User: The target is an EthD domain-containing protein from Pseudomonadota, and the binder is a nanobody.
Target sequence: MLKMTMLVRRLPSLDHDEFDRYWREAHGPLVTRLALPLRIRRYVQTTVDAGDPVQDALRQARGTLAVDFDGLGELWWDSLDDYRAVRSTPEGLAAVAEVTADERRFVDLSRSCLWFGIERPMIG
Starting nanobody: QVQLVESGGGLVQAEGSLRLSCLVSGDSSFFVFRGWYRQAPGKQREFVARIFFDGSADYADSVRGRFTISKDNSKKTLYLQMGSLQPEDTAVYYCRLHSGNTYWGQGTQVTVSS

Predicted starting complex, target first:
Amino acid sequence: MLKMTMLVRRLPSLDHDEFDRYWREAHGPLVTRLALPLRIRRYVQTTVDAGDPVQDALRQARGTLAVDFDGLGELWWDSLDDYRAVRSTPEGLAAVAEVTADERRFVDLSRSCLWFGIERPMIG
Amino acid sequence: QVQLVESGGGLVQAEGSLRLSCLVSGDSSFFVFRGWYRQAPGKQREFVARIFFDGSADYADSVRGRFTISKDNSKKTLYLQMGSLQPEDTAVYYCRLHSGNTYWGQGTQVTVSS
């Protein structure tokens, strides 16, 4: 399957609660409603739990950098061909336009990044 | 092209009540949230209350239970009902709307005398 991962940073004008609330309660349901014309097989939002003391201790013990982003969005398609086929129908084009317009309401695209990934199952 | 105009500020006695209004005009068919912020002299602007696209509301701890945010979509108006007012509530109150861009009103003065 094709996987796309997006590292998401919120618009500078939003606090974390405003961003998280909209992402979870508005954008998520929008993507879910449009999953068929977008040919999306799976969609996962992963938030950063900034207040977890176990996570803070782990980060200190490992010496990793502090998290400076707000979350990850992950999407799956059956194939790259299925991803590209979305844009070959009016319904698919309209769905892409609606999702991308909604994304601009809460995501700072200039400070976010996305990529297609290769999954290597190591356990399972 | 979106404009916010606050009204309803003024002078009020401690323990009194006041209702602020924010009229939204221009091309504003959708919003992520609308809210009220305030700025006392010499202090940073602080969050007071906000109402989200789904109608749910958040409040700053300092105003919870005393203030109520509400909206009338037919009148394109956001309200802040302020009760049990104290001198510490004295500030300029600003209306805010976020739709992807953030818009602010000019502010309305609220003064609470002891």
The structures here are computed, and so is every verdict on binding; nothing has been measured in a laboratory. Step 1 is F33V, in CDR1. What does the old residue do, and what follows?

Reply: Counting straight along the chain, the binder's Phe33 packs against the target's Leu14 and Glu18. With valine there, predicted affinity is higher, so F33V joins the baseline. Val33 keeps only the Glu18 contact, while the binder's His98 picks up Leu11 and a hydrogen bond to Ser13. Perhaps the smaller side chain leaves His98 more room.

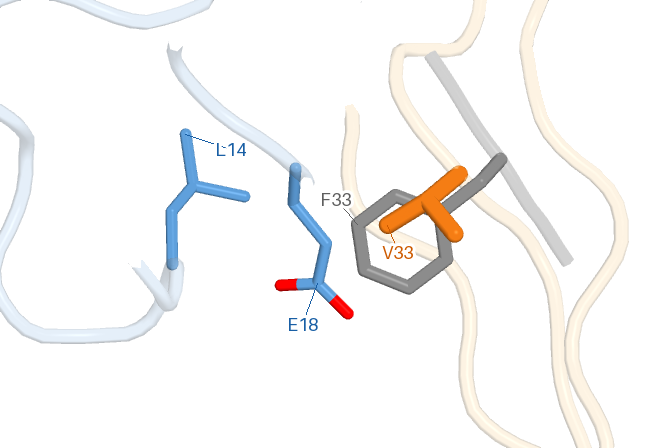
F33V in close-up, with the old side chain gray, the new one orange, and the target's Leu14 and Glu18 blue. Here and below, any dashes link polar atoms that lie close in one sampled model; only those that persist from model to model count as bonds in the text.

User: Step 2 pairs V32I in CDR1 with T102N in CDR3. What were those two residues doing?

Reply: Val32 packs on the target's Tyr22 and Arg105, and Thr102 hydrogen-bonds to Ser13. The pair is predicted to improve binding, and both substitutions are carried forward. Ile32 now reaches Leu14, Tyr22 and Phe106, and Asn102 bonds to the backbone of Ser13 while also packing on it. A larger greasy side chain plausibly suits the first spot and a polar one the second, but the two are not tested apart.

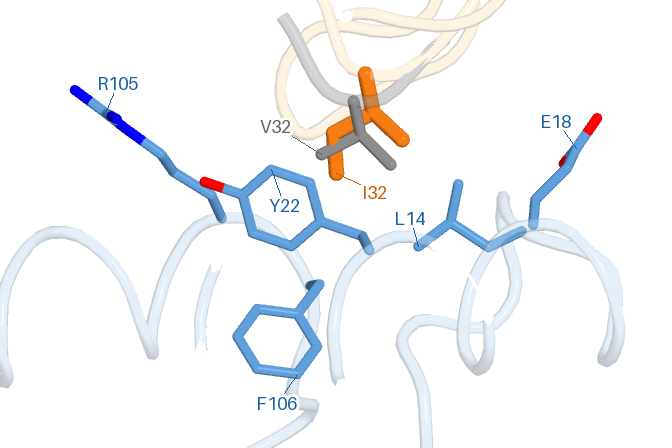
V32I beside the target's Leu14, Glu18, Tyr22, Arg105 and Phe106.

User: Step 3 moves to CDR2, with F53Y and S56I together. What is at stake there?

Reply: Phe53 lies against the target's Arg21, Tyr22, Glu25 and Ala26, and Ser56 hydrogen-bonds to Arg21. The modelled interaction stays about as strong as before, so the baseline is unchanged. Tyr53 still packs on Tyr22 and Ala26, and Ile56 packs on Arg21 in place of the hydrogen bond. Gains and losses may simply offset each other: one aromatic ring replaces another, and Arg21 stays covered.

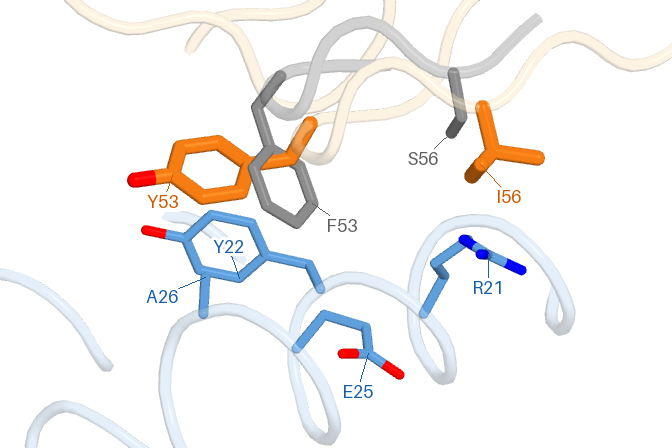
F53Y and S56I near the target's Arg21, Tyr22, Glu25 and Ala26.

User: Step 4 is R50H, also in CDR2. What does the arginine hold?

Reply: Arg50 forms salt bridges with two acidic target residues, Asp15 and Glu18. Putting histidine there is computed to be strongly unfavorable, and the baseline keeps its arginine. The variant's placement on the target is too uncertain to read new contacts from. The likely reason is charge: histidine is mostly neutral at ordinary pH, so it answers those acids poorly.

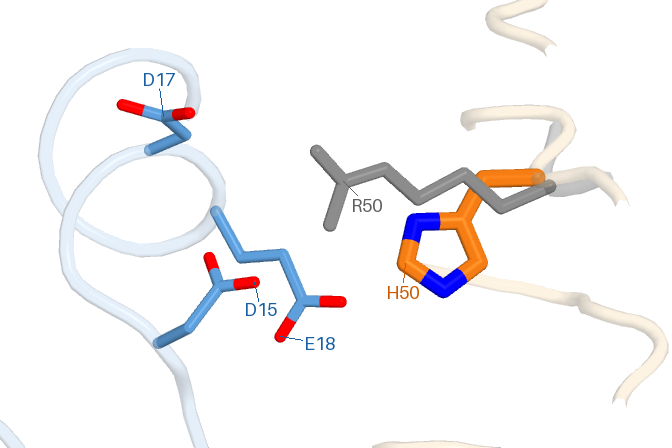
R50H laid onto the earlier design's pose, with the target's Asp15, Asp17 and Glu18.

User: Step 5 is G100D, in CDR3. Glycine has no side chain, so does it contribute anything?

Reply: It does, through its backbone, which hydrogen-bonds to the target's Ser13. With aspartate, predicted affinity is much lower, and the substitution is dropped. Asp100 only grazes Leu11, Pro12 and Ser13, and neighboring Asn102 loses its hydrogen bond to Ser13's backbone. A bulkier, charged side chain probably disturbs a tight contact.

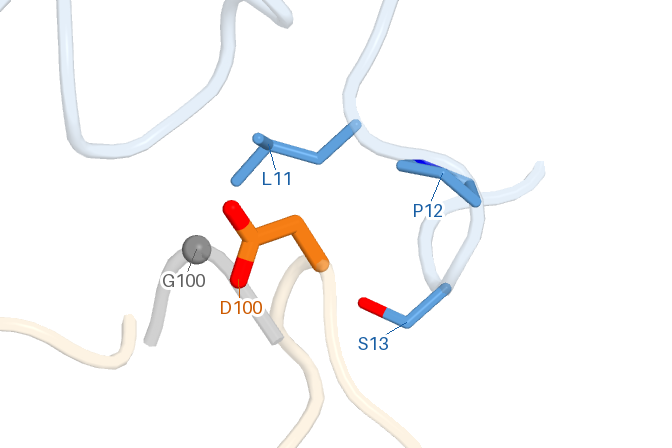
G100D near the target's Leu11, Pro12 and Ser13, with the old binder laid onto the new pose.

User: Step 6 returns to CDR2 with F53W and D54Q. What do Phe53 and Asp54 touch in the baseline?

Reply: Phe53 packs on the target's Arg21, Tyr22, Glu25 and Ala26, while Asp54 has only a marginal contact with Arg21. Together the substitutions are computed to be favorable, and both enter the baseline. Trp53 covers the same four residues, and Gln54 hydrogen-bonds to Glu25. Elsewhere, the binder's Asp58 gains a salt bridge with Arg21. Removing a negative charge near Glu25 may help, as may the larger ring, but the pair cannot be split.

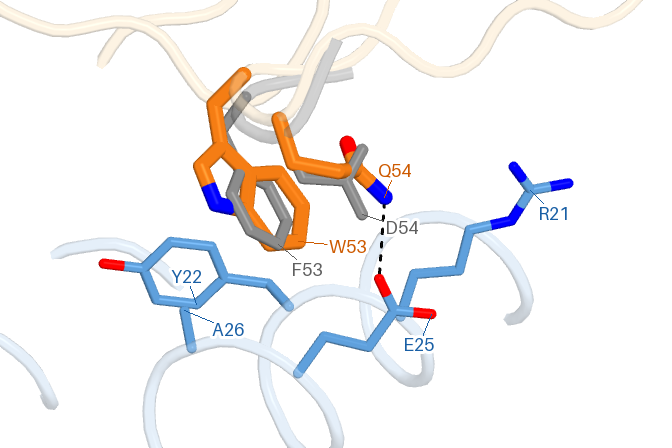
F53W and D54Q with the target's Arg21, Tyr22, Glu25 and Ala26.

User: Step 7 is F30G, in CDR1. That strips away a whole aromatic side chain. What was it touching?

Reply: Phe30 packs on the target's Tyr22 and Arg105. Even so, predicted affinity barely moves, and the baseline keeps phenylalanine. Gly30 makes a backbone hydrogen bond to Arg105, which may compensate for the lost packing.

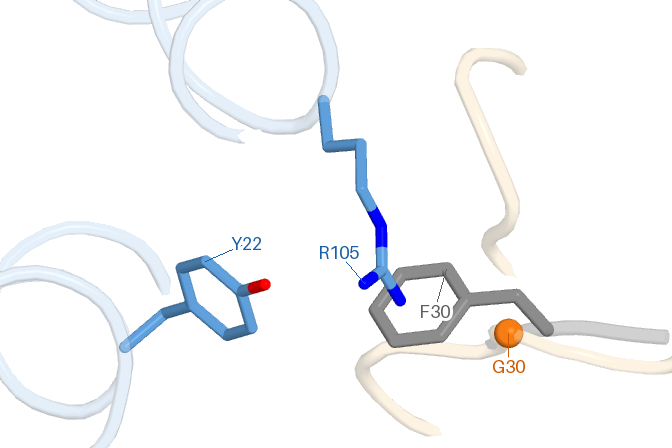
F30G beside the target's Tyr22 and Arg105.

User: Step 8 is F52T, in CDR2. What does that phenylalanine cover?

Reply: Phe52 packs on the target's Glu18 and Arg21. Threonine is predicted to impair binding severely, so the baseline stands. Thr52 reaches only Arg21, and the neighboring Trp53 lets go of Arg21 and Glu25. The small side chain probably covers too little surface to replace an aromatic ring.

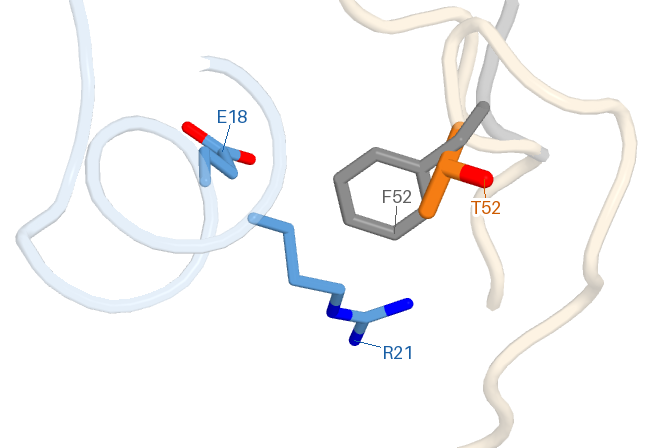
F52T with the target's Glu18 and Arg21.

User: Step 9 joins I32M in CDR1 to W53N in CDR2. What are the starting contacts?

Reply: Ile32 packs on the target's Leu14 and Tyr22, and Trp53 on Arg21, Tyr22, Glu25 and Ala26. The modelled interaction gets much weaker, and neither substitution is kept. Met32 still packs well, on Leu14, Tyr22, Arg105 and Phe106, whereas Asn53 has no lasting contact with the target. That points toward the lost tryptophan, though the pair leaves it unproven.

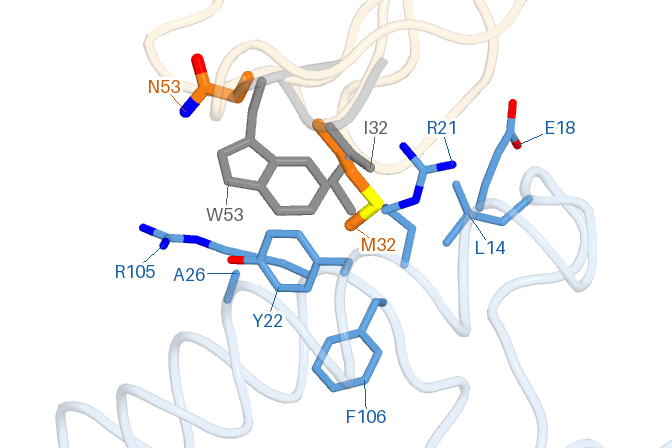
I32M and W53N among the target's Leu14, Glu18, Arg21, Tyr22, Ala26, Arg105 and Phe106.

User: Step 10 is N101G, in CDR3. Does Asn101 do much?

Reply: It makes only slight contact with the target's Ser13. The substitution leaves the modelled interaction essentially level, and the baseline remains as it was. Gly101 touches Ser13 just as lightly, although the hydrogen bond from Gly100's backbone to Ser13 disappears. With so little side-chain contact to begin with, there is little to lose.

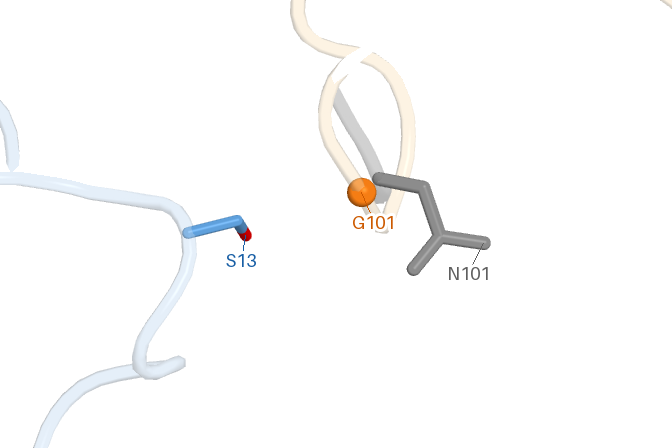
N101G next to the target's Ser13.

User: Step 11 takes the same position the other way, to a large aromatic: N101Y. Does size matter there?

Reply: Asn101 again starts from that slight touch on Ser13. Predicted affinity is about the same, so asparagine stays. Tyr101 also does no more than brush Ser13; the added bulk seems to find nothing on the target to pack against.

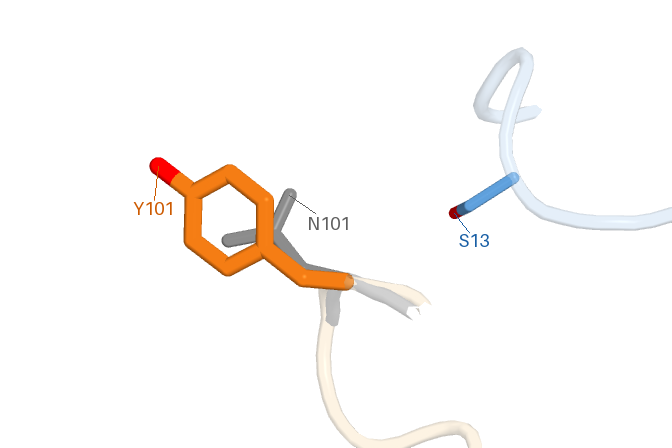
N101Y next to the target's Ser13.

User: Step 12 combines D58N in CDR2 with N102L in CDR3. What do the old residues contribute?

Reply: Asp58 has a salt bridge with the target's Arg21 but sits close to Asp17, which shares its negative charge. Asn102 hydrogen-bonds to Ser13's backbone and packs on Ser13. The double change is computed to be unfavorable, and the baseline holds. Asn58 scarcely meets Arg21, and Leu102 packs on Ser13 without the hydrogen bond. Lost charge and lost polarity could each contribute; the step doesn't say how much.

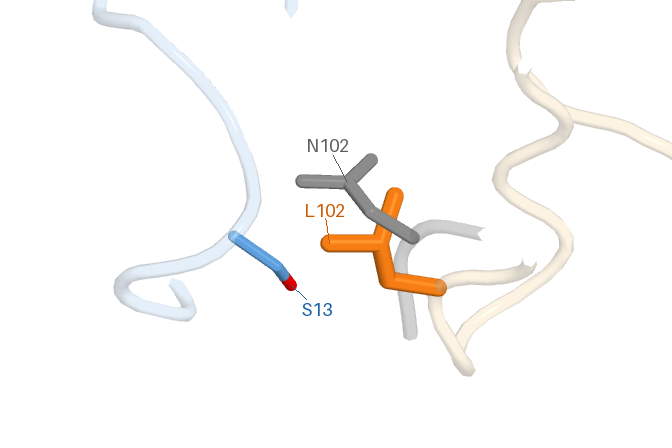
N102L at the target's Ser13.

User: Step 13 is R96K, in CDR3. Lysine keeps the positive charge. Is that enough?

Reply: Arg96 pairs two contacts: a salt bridge with the target's Glu18 and a hydrogen bond to Ser13's backbone. With lysine, predicted affinity is lower, and arginine remains. Lys96 makes only a faint contact with Ser13 and has no salt bridge. Charge alone apparently doesn't suffice; arginine's larger head group may be what serves both partners.

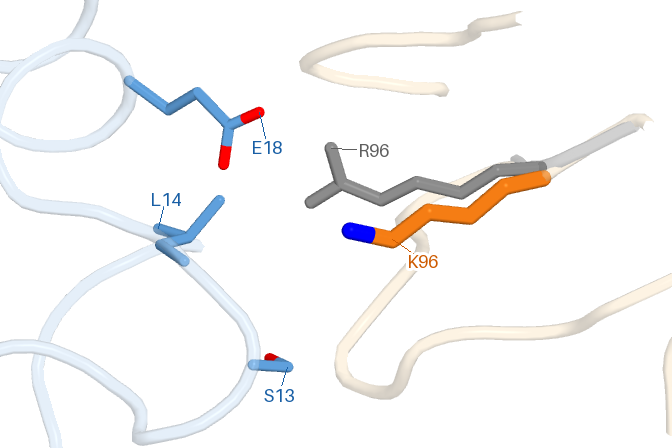
R96K with the target's Ser13, Leu14 and Glu18.

User: Step 14 pairs S56V in CDR2 with H98R in CDR3. What is there to begin with?

Reply: Ser56 hardly contacts the target's Arg21, while His98 hydrogen-bonds to Ser13 and packs on Ser13 and Leu14. Together the substitutions are predicted to impair binding badly, and both are discarded. The model doesn't settle on a reliable placement, so the contacts cannot explain the result or divide the blame.

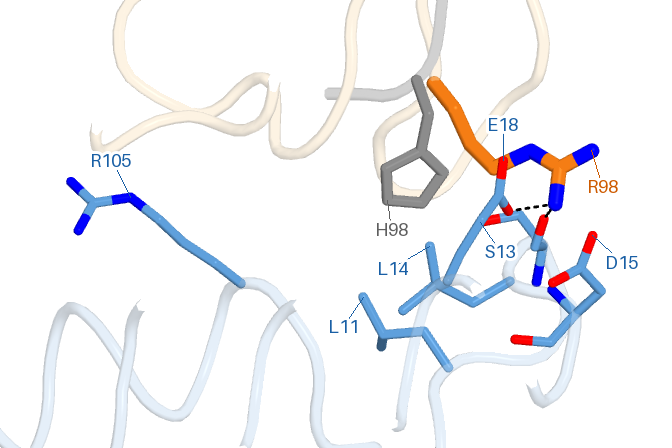
H98R around the target's Leu11, Ser13, Leu14, Asp15, Glu18 and Arg105.

User: Step 15 is N101P, a third try at that CDR3 position. Is proline different?

Reply: Asn101's own contact is still just the slight one with Ser13. Yet the modelled interaction becomes far weaker, and the baseline is retained. Pro101 keeps no steady contact, the whole pose shifts, and hydrogen bonds to Ser13 from His98 and Asn102 vanish, as does Arg96's salt bridge with Glu18. Proline's rigid ring probably upsets the loop that positions these neighbors.

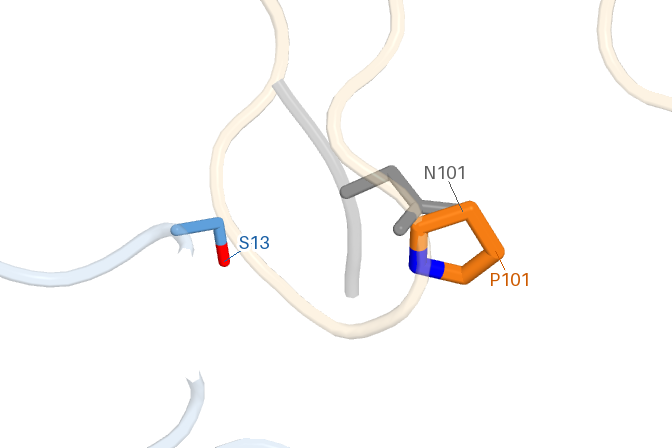
N101P next to the target's Ser13.

User: Step 16 puts I32P in CDR1 together with F52Y in CDR2. Which contacts are in play?

Reply: Ile32 packs on the target's Leu14 and Tyr22, and Phe52 on Glu18 and Arg21. The combination is computed to be highly unfavorable, so neither is adopted. Tyr52 retains both of phenylalanine's contacts, but Pro32 loses Leu14. Suspicion therefore falls on proline, without an isolated test to confirm it.

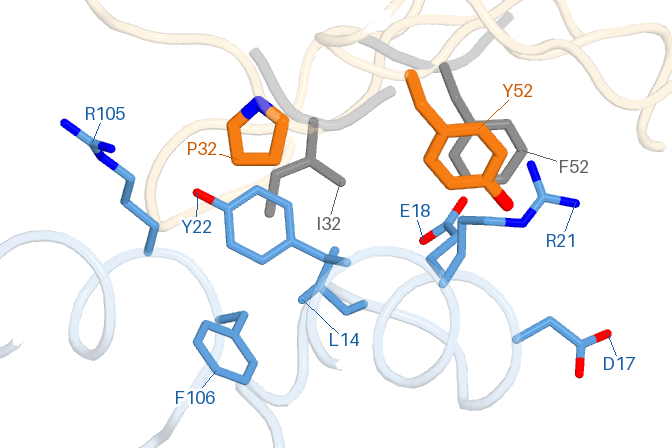
I32P and F52Y near the target's Leu14, Asp17, Glu18, Arg21, Tyr22, Arg105 and Phe106.

User: Step 17 changes two CDR3 residues, R96L and H98Q. What do they hold?

Reply: Arg96 has its salt bridge with the target's Glu18 and its hydrogen bond to Ser13's backbone; His98 hydrogen-bonds to Ser13 and packs on Ser13 and Leu14. Predicted affinity is much lower, and both old residues stay. The new pose is too unsure to supply contacts. Leucine cannot pair with Glu18's charge, which is a likely part of the problem, but glutamine's share is unknown.

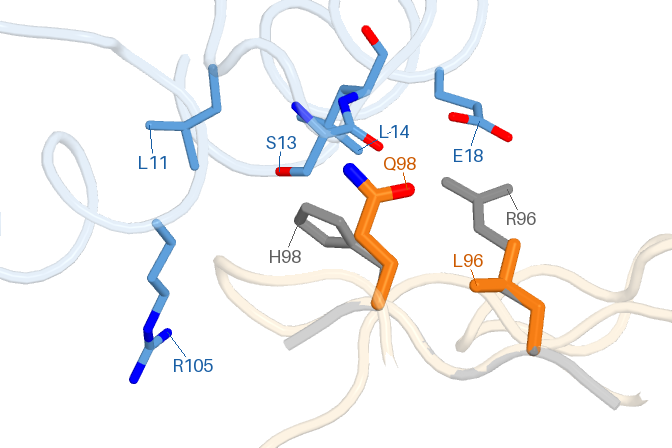
R96L and H98Q laid onto the earlier design's pose, with the target's Leu11, Ser13, Leu14, Glu18 and Arg105.

User: Step 18 is V33K in CDR1 with W53H in CDR2. What do they replace?

Reply: Val33 packs on the target's Glu18, and Trp53 on Arg21, Tyr22, Glu25 and Ala26. The two substitutions are predicted to impair binding greatly, and the baseline is left alone. No trustworthy placement emerges, so the contacts give no explanation. Histidine's smaller ring may cover less than tryptophan's, but lysine's effect cannot be separated.

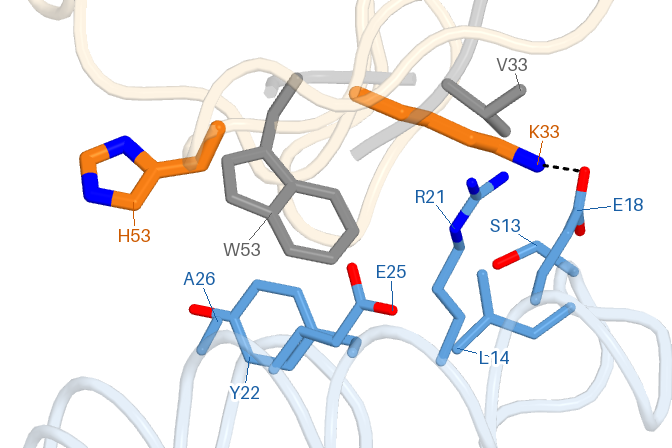
V33K and W53H among the target's Ser13, Leu14, Glu18, Arg21, Tyr22, Glu25 and Ala26.

User: Which design stands at the end?

Reply: The baseline from step 6, carrying V32I, F33V, F53W, D54Q and T102N. Its predicted affinity is far higher than the starting nanobody's.
Final nanobody: QVQLVESGGGLVQAEGSLRLSCLVSGDSSFFIVRGWYRQAPGKQREFVARIFWQGSADYADSVRGRFTISKDNSKKTLYLQMGSLQPEDTAVYYCRLHSGNNYWGQGTQVTVSS

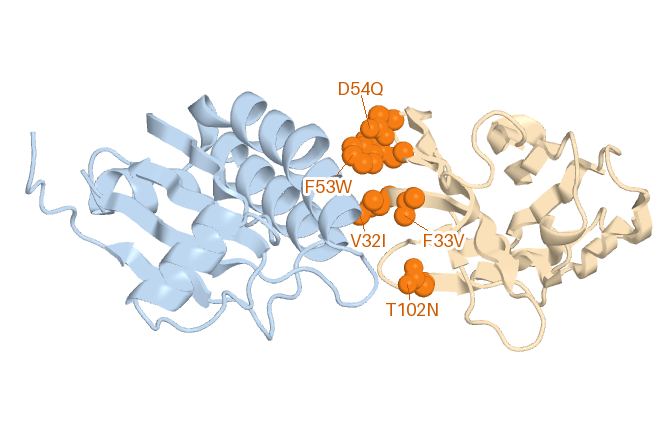
The whole final complex, target pale blue and binder pale orange, with the side chains that differ from the start as orange spheres.

User: So what does this target want from a binder?

Reply: The predictions favor arginine at binder positions 50 and 96, facing the target's acidic Asp15, Asp17 and Glu18. Histidine at 50 and lysine at 96 each do worse on their own.

Beside that patch, CDR2 needs broad aromatic cover. Phe52 should not shrink to threonine; tyrosine there remains unresolved. At 53, phenylalanine and tyrosine look similar, tryptophan belongs to an improved pair, and asparagine and histidine both appear in pairs that fail. Gln54 shares the credit with Trp53.

In CDR1, valine at 33 is favored over phenylalanine. Isoleucine at 32 comes from a successful pair, and proline there is suspect. Position 30 is tolerant, since even glycine costs little.

Around the target's Ser13, CDR3 favors glycine at 100 and a polar residue at 102, though the evidence for 102 comes only from pairs. Position 101 accepts asparagine, glycine or tyrosine, but not proline. His98 is best left alone: both pairs that replace it fare far worse, though neither isolates it.